Q: How can a small helical protein grip a surface that mixes flexible, charged lysines and arginines with histidines and a tyrosine ring, when water competes for every polar group? That is the problem at this site on bacterial ribose-5-phosphate isomerase B.

The target sequence is: MRVIAIGSDHGGYELKGVLLEYLKGKKTKVIDCGTFSSDTVDYPDIAKLVGSKVVSGEAEFGILICGTGIGICMSANKIRGIRAAVLYNDYAARMAKEHNDANIICFGGRTTEPDAAKQMIEVFMKSKFKGGRHQTRVDKIMSIEE

The starting binder, 69 residues long, is: SLYDTLEEYEEFLYRTLVFIYDLKKELENYDGAKAQFTPSQLRAIIADTELDFKEIYAAYEAFVKKNFQ

Co-folded model of the target and the binder:
């Protein structure tokens, strides 16, 4: 059973709800890190909660959602060990895993159709990291945070 | 196990070939009104994916030589 951490600010709250239902149908354990209402919250705080679950290994990967996905992705990428990617189509979802070995994927709650987000998650979960020259590049990405 | 690792390599190679095949079919049957990528972009993605296949295949051959030959 796959363990996935998910979180959003208020801009991603509705999409998070849709994705929670989708993921329950996929026989996944989901750790919901908030937010838990449409009340305004600061997306960096949510990114820290999800990022901690991914870094600790409690979650295989994380899903983060804000209005556009951009700010919450930036926040996640400040966490040591995180490789977060904003997904905007199926090719991006495939490459985020195959080439970049992303461990957090991000969506915009105001910019992403729910069915498109479900499809991108499906593509990401079915994809595997290809290693080779991509491992070298991922190692260079990780070296930047030092 | 060694056989689990062998199956993983074979699956990886197969999935990579299917992706190359699908991209080549898209290029052969190119429809600009429906396409996500231009022909030039498709050719670049195909070439990049063929390089992925070569690297995976080389790792697979090294694994087989080390453990079965």

A: All structures and binding effects here come from computation, not from experiment. The binder meets the site with two helices and the loop between them. Each variant is compared with the parent sequence, meaning the best design so far.

Q: What does Asp52Glu do in the binder's second helix?

A: Predicted affinity decreases. Asp52 hydrogen-bonds to the target's His99 and His134 and forms salt bridges with its Lys130 and Arg133. With glutamate, the binder cannot be placed reliably. The charge is the same, so the extra methylene probably pushes the carboxylate out of register with those partners.

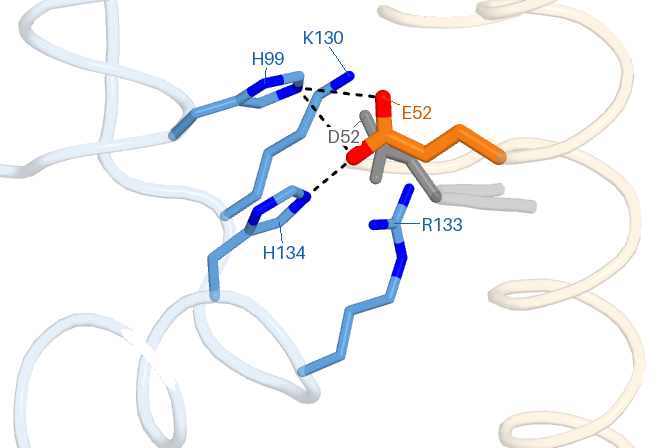
Asp52Glu is shown with the old side chain in gray, the new one in orange, and target His99, Lys130, Arg133 and His134 in blue. The close-ups each come from a single predicted structure, whose polar contacts are dashed; the description keeps to bonds found in a majority of the models.

Q: And Phe12Leu in the first helix, together with Ile45Thr in the second?

A: Predicted affinity is about the same, and the parent sequence stays. The binder's Phe12 rests against target Lys128, and its Ile45 against target Tyr91. Both replacements offer less nonpolar surface, but this variant's position is too uncertain for contacts to explain the result.

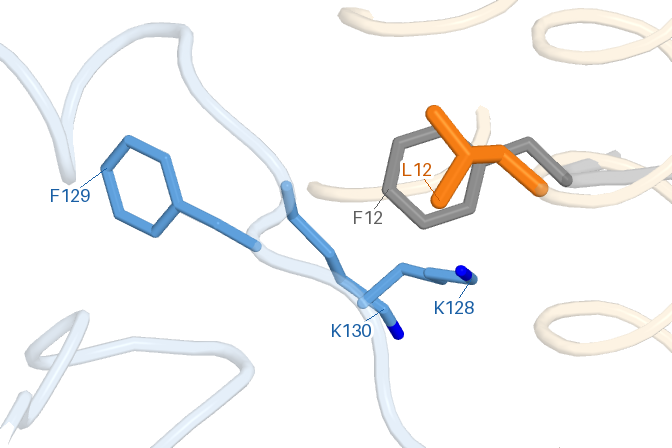
Phe12Leu is shown with target Lys128, Phe129 and Lys130.

Q: What about Ile56Leu, farther along the second helix?

A: It is predicted to be harmless, but brings no gain and is not kept. The binder's Ile56 only grazes target Lys130, and leucine has no lasting contact, so there seems to be little to lose.

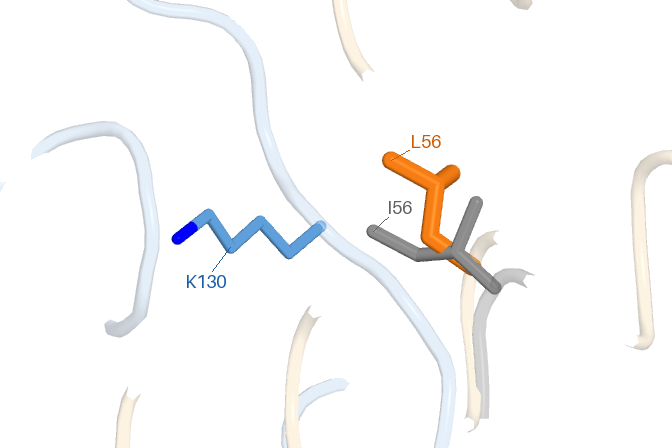
Ile56Leu is shown with target Lys130.

Q: Suppose Phe19Met in the first helix is combined with Asp52Glu?

A: The pair is predicted to be harmful. It replaces a binder ring lying against target Arg94 with a flexible chain and again lengthens the aspartate, and no dependable bound arrangement emerges. Asp52Glu is unfavorable alone, so the methionine's own effect is unknown.

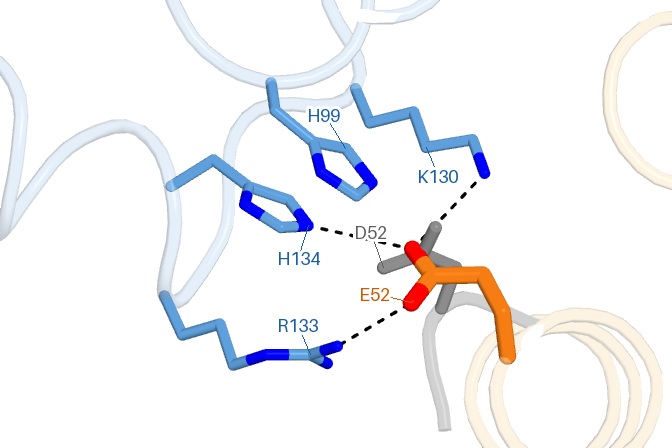
Asp52Glu appears with target His99, Lys130, Arg133 and His134.

Q: How does Phe19Ala fare alongside Gln36Ile in the loop?

A: Predicted affinity decreases. Alanine removes the ring that meets target Arg94, while isoleucine puts a hydrocarbon where the binder's Gln36 brushes target Asn89 and Tyr91. Either could be responsible, and the new contacts cannot be assigned with confidence.

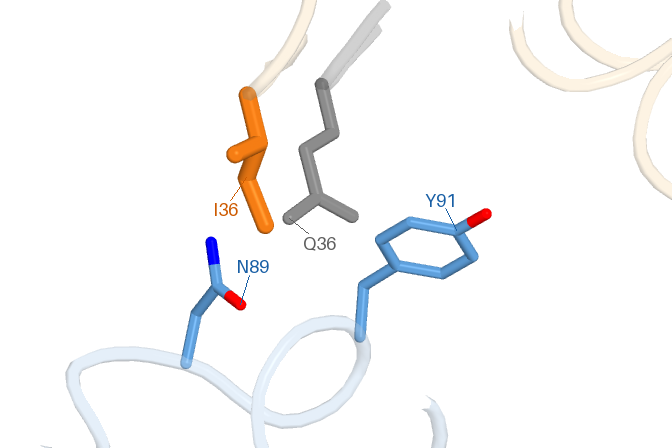
Gln36Ile is shown with target Asn89 and Tyr91.

Q: What happens with Thr16Tyr in the first helix?

A: This edit is predicted to be harmful. The binder's Thr16 only just reaches target Lys130, and with tyrosine the complex is poorly defined. There may be too little room for a large ring.

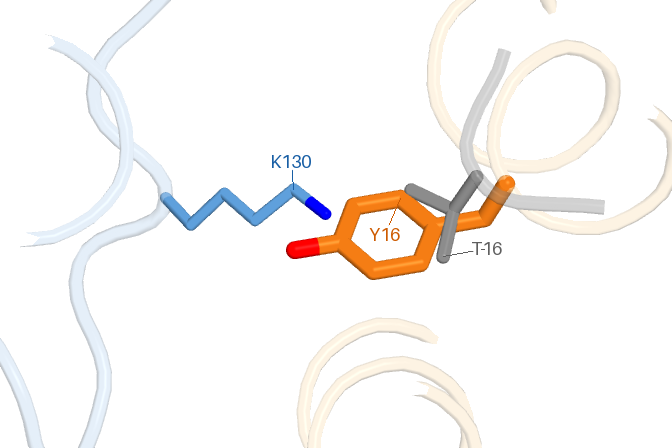
Thr16Tyr is overlaid on the parent's pose, with target Lys130.

Q: What about Asp48Glu with Glu55Lys, both in the second helix?

A: Together they decrease predicted affinity. The binder's Asp48 and Glu55 both form salt bridges with target Arg133, and Glu55 also hydrogen-bonds to its backbone. The variant has no trustworthy placement. Lengthening one acid and making the other positive plausibly disrupts this grip, though the two effects cannot be separated.

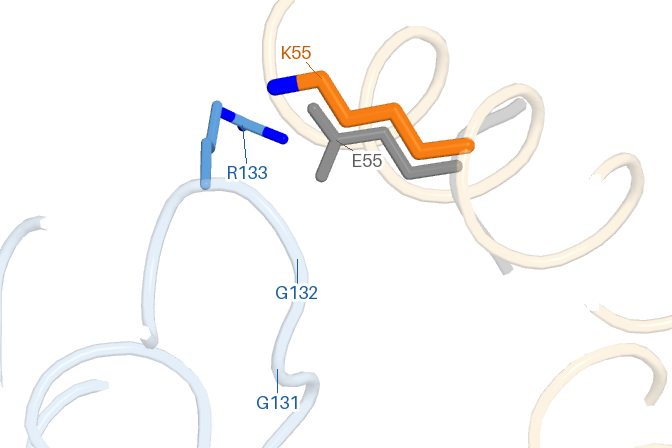
Glu55Lys is overlaid on the parent's pose, with target Gly131, Gly132 and Arg133.

Q: And Phe12Leu by itself?

A: Predicted affinity increases, and this variant becomes the parent sequence. Where phenylalanine leans on target Lys128, leucine lies against target Lys130, perhaps fitting better along the hydrocarbon part of a lysine. This suggests that Ile45Thr cancels the benefit in the earlier pair.

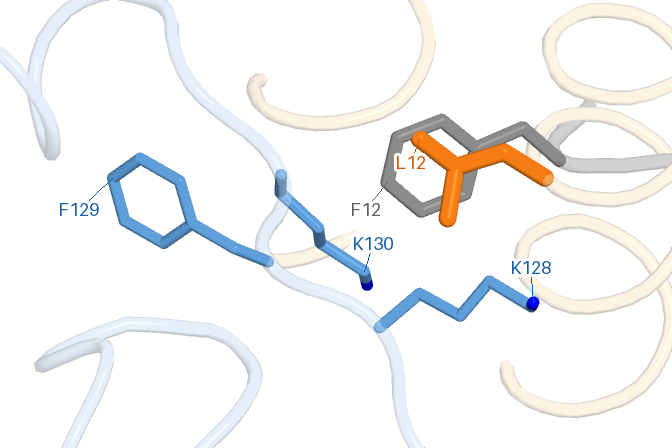
Phe12Leu appears with target Lys128, Phe129 and Lys130.

Q: What does Glu55Ala do to that parent sequence?

A: Predicted affinity decreases sharply. Alanine can make neither the salt bridge to target Arg133 nor the side-chain hydrogen bond to its backbone, and offers it little surface. The binder has no reliable position, which suggests that Glu55 is an anchor.

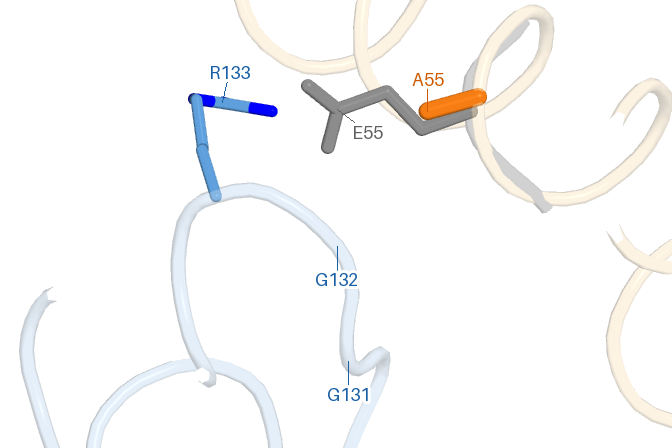
Glu55Ala is laid onto the parent's pose, with target Gly131, Gly132 and Arg133.

Q: How about Asp48Trp?

A: It is predicted to be very harmful. The binder's Asp48 holds target Arg133 through a salt bridge and a backbone hydrogen bond, whereas the tryptophan variant cannot be confidently placed. Lost charge, added bulk or both could explain it.

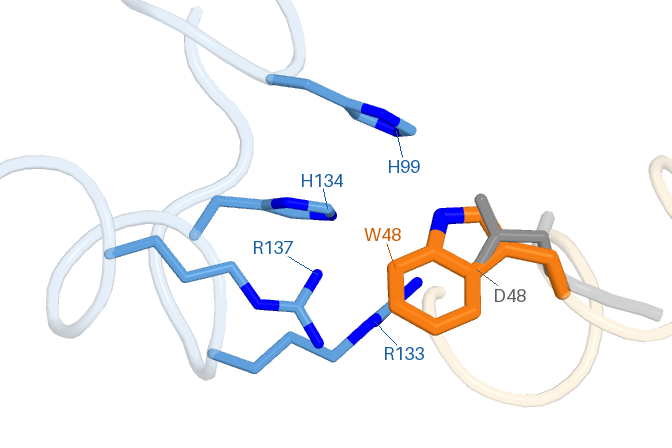
Asp48Trp is laid onto the parent's pose, with target His99, Arg133, His134 and Arg137.

Q: And Asp48Thr at the same position?

A: Again predicted affinity decreases greatly, with no well-defined complex. Threonine is small, so bulk alone cannot explain both results. Neither replacement can form the salt bridge with target Arg133, which is the likely common cause.

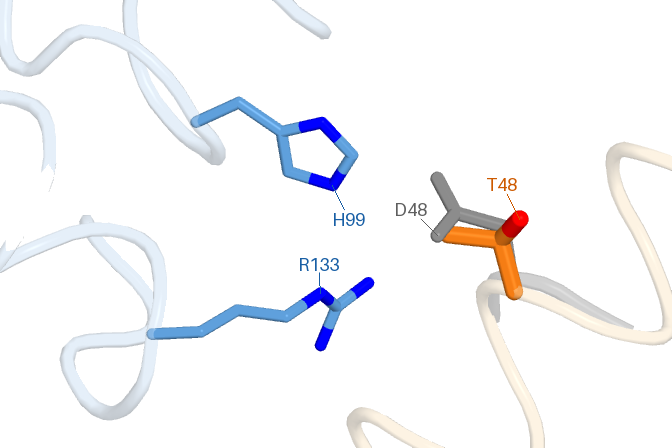
Asp48Thr is laid onto the parent's pose, with target His99 and Arg133.

Q: What does Lys65Glu do, near the end of the second helix?

A: Predicted affinity increases greatly, and the edit joins Phe12Leu in the parent sequence. Neither lysine nor glutamate here makes steady contact with the target, although the binder's Leu2 now touches target Gly131. The contacts hardly explain so large a gain. A more negative binder may simply suit this positively charged site.

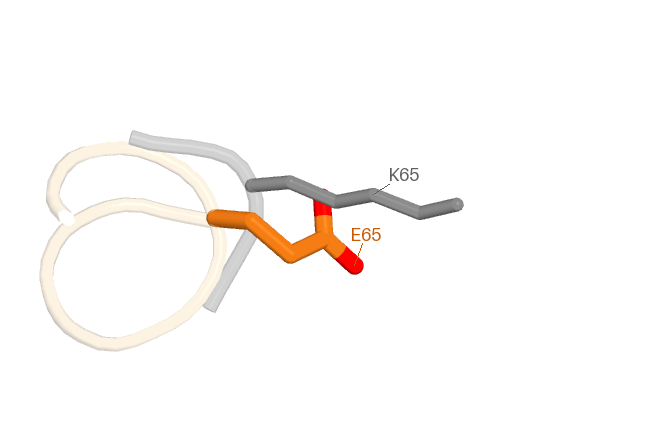
Lys65Glu is shown, with no target residue near enough to be drawn.

Q: What about Phe37Trp in the loop, with Ile56Leu?

A: The combination is predicted to be harmful. Either ring at binder position 37 rests on target Tyr91, and either side chain at 56 now meets target Lys130. The binder even adds contacts, from Tyr3 to target Lys128 and from Asp52 to target His99, so the contacts do not account for the decline.

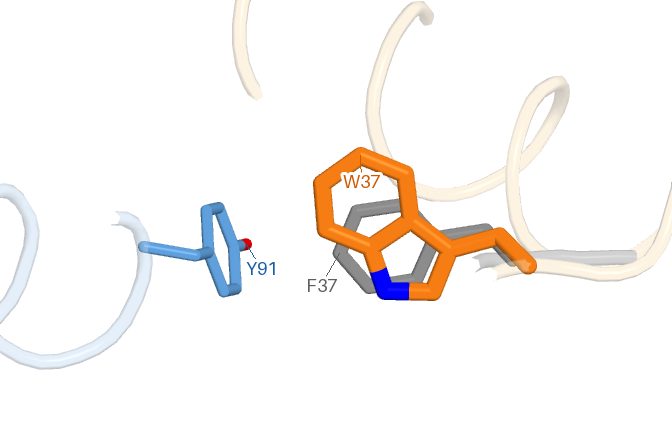
Phe37Trp is shown with target Tyr91.

Q: And Arg15Tyr in the first helix?

A: Predicted affinity decreases. The binder's Arg15 lies along target Lys126, while tyrosine only skims target Arg94. Binder Thr16 and Asp52 gain contacts with target Lys130 and His99, respectively, but Leu2 leaves target Gly131 and Tyr3 loses a hydrogen bond to the backbone of target Phe129. A rigid ring may be unable to follow arginine's path.

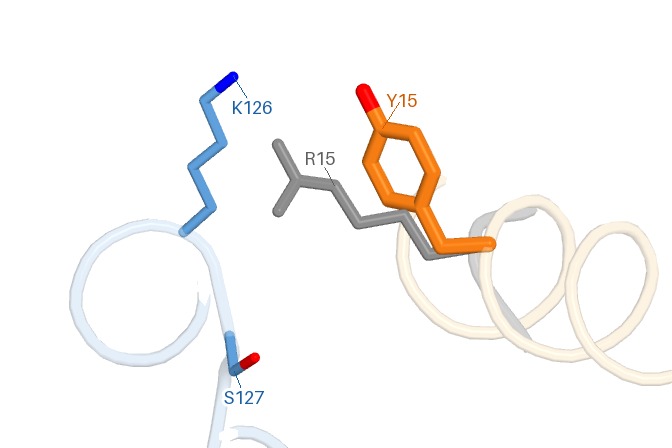
Arg15Tyr is shown with target Lys126 and Ser127.

Q: How does Phe19Gly fare with Leu51Met in the second helix?

A: This variant is predicted to be very harmful. In the parent sequence, Phe19 sits against target Tyr91 and Arg94, and glycine keeps neither contact. Methionine still meets target Arg133, as leucine does. The binder's Ile45 also parts from Tyr91, and its Leu2 and Tyr3 contacts disappear. Losing the ring and loosening the helix with glycine is a plausible cause, but neither edit is tested alone.

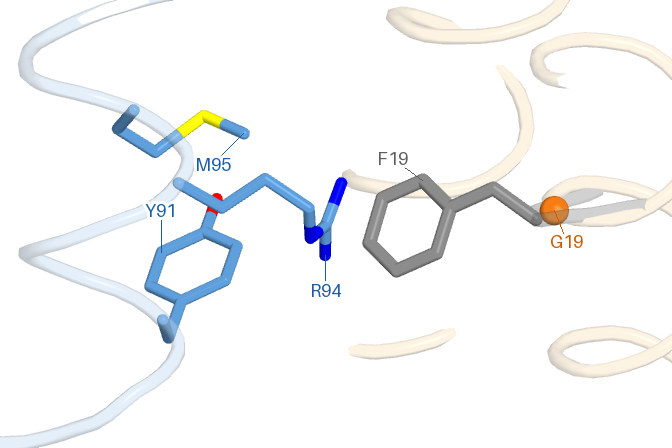
Phe19Gly is shown with target Tyr91, Arg94 and Met95.

Q: What about Gln36Glu in the loop, with Thr49Gln in the second helix?

A: The pair is predicted to be helpful, and both edits are kept. Glancing contacts become hydrogen bonds, from binder Glu36 to target Asn89 and from the longer Gln49 to target Lys130. The binder's Thr16 also bonds to Lys130, and its Asp52 settles against target His99, though close to the like charge of target Glu98. The Leu2 and Tyr3 contacts are lost, and binder Leu12 leaves Lys130. The new bonds seem to outweigh these costs, but neither edit can be credited separately.

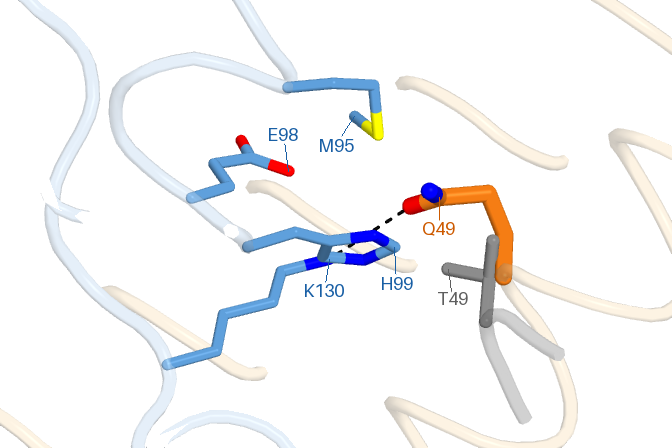
Thr49Gln is shown with target Met95, Glu98, His99 and Lys130.

Q: Which design is best overall?

A: The one carrying Phe12Leu, Gln36Glu, Thr49Gln and Lys65Glu. Its predicted affinity is far above that of the start, and its interface is modelled with confidence.

Its sequence is: SLYDTLEEYEELLYRTLVFIYDLKKELENYDGAKAEFTPSQLRAIIADQELDFKEIYAAYEAFVEKNFQ

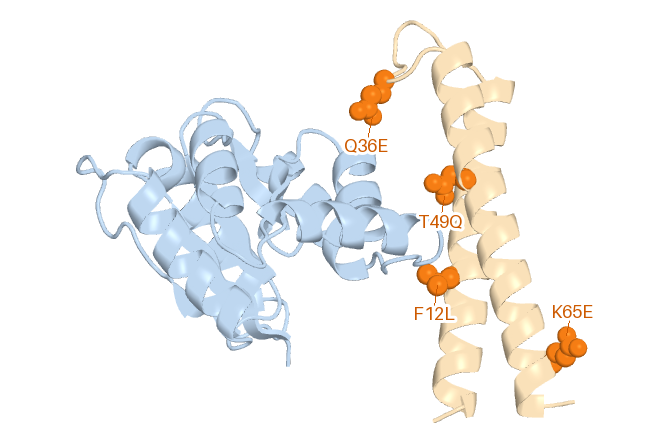
The final complex is shown with the target in pale blue, the binder in pale orange, and side chains that differ from the start as orange spheres.

Q: So what does this target want from a binder?

A: The predictions favor an acidic face on the binder's second helix. Asp48, Asp52 and Glu55 converge on target Arg133, and the short Asp52 also reaches target His99, Lys130 and His134. Hydrogen-bonding side chains surround this core, with binder Thr16 and Gln49 engaging target Lys130, and Glu36 engaging target Asn89.

Nonpolar contacts complete the modelled interface. The binder's Phe19, Phe37 and Ile45 gather around target Tyr91, while its Leu12, Leu51 and Ile56 lie against target Lys128, Arg133 and Lys130, respectively. The long Arg15 reaches target Lys126. Away from the interface, glutamate is favored over lysine at binder position 65.

The predictions argue most strongly against removing the binder's acids at 48 and 55. They also disfavor lengthening Asp52 and placing tyrosine at 15 or 16. Phe19 looks worth keeping too, since every variant that replaces it loses predicted affinity, although each carries a second edit.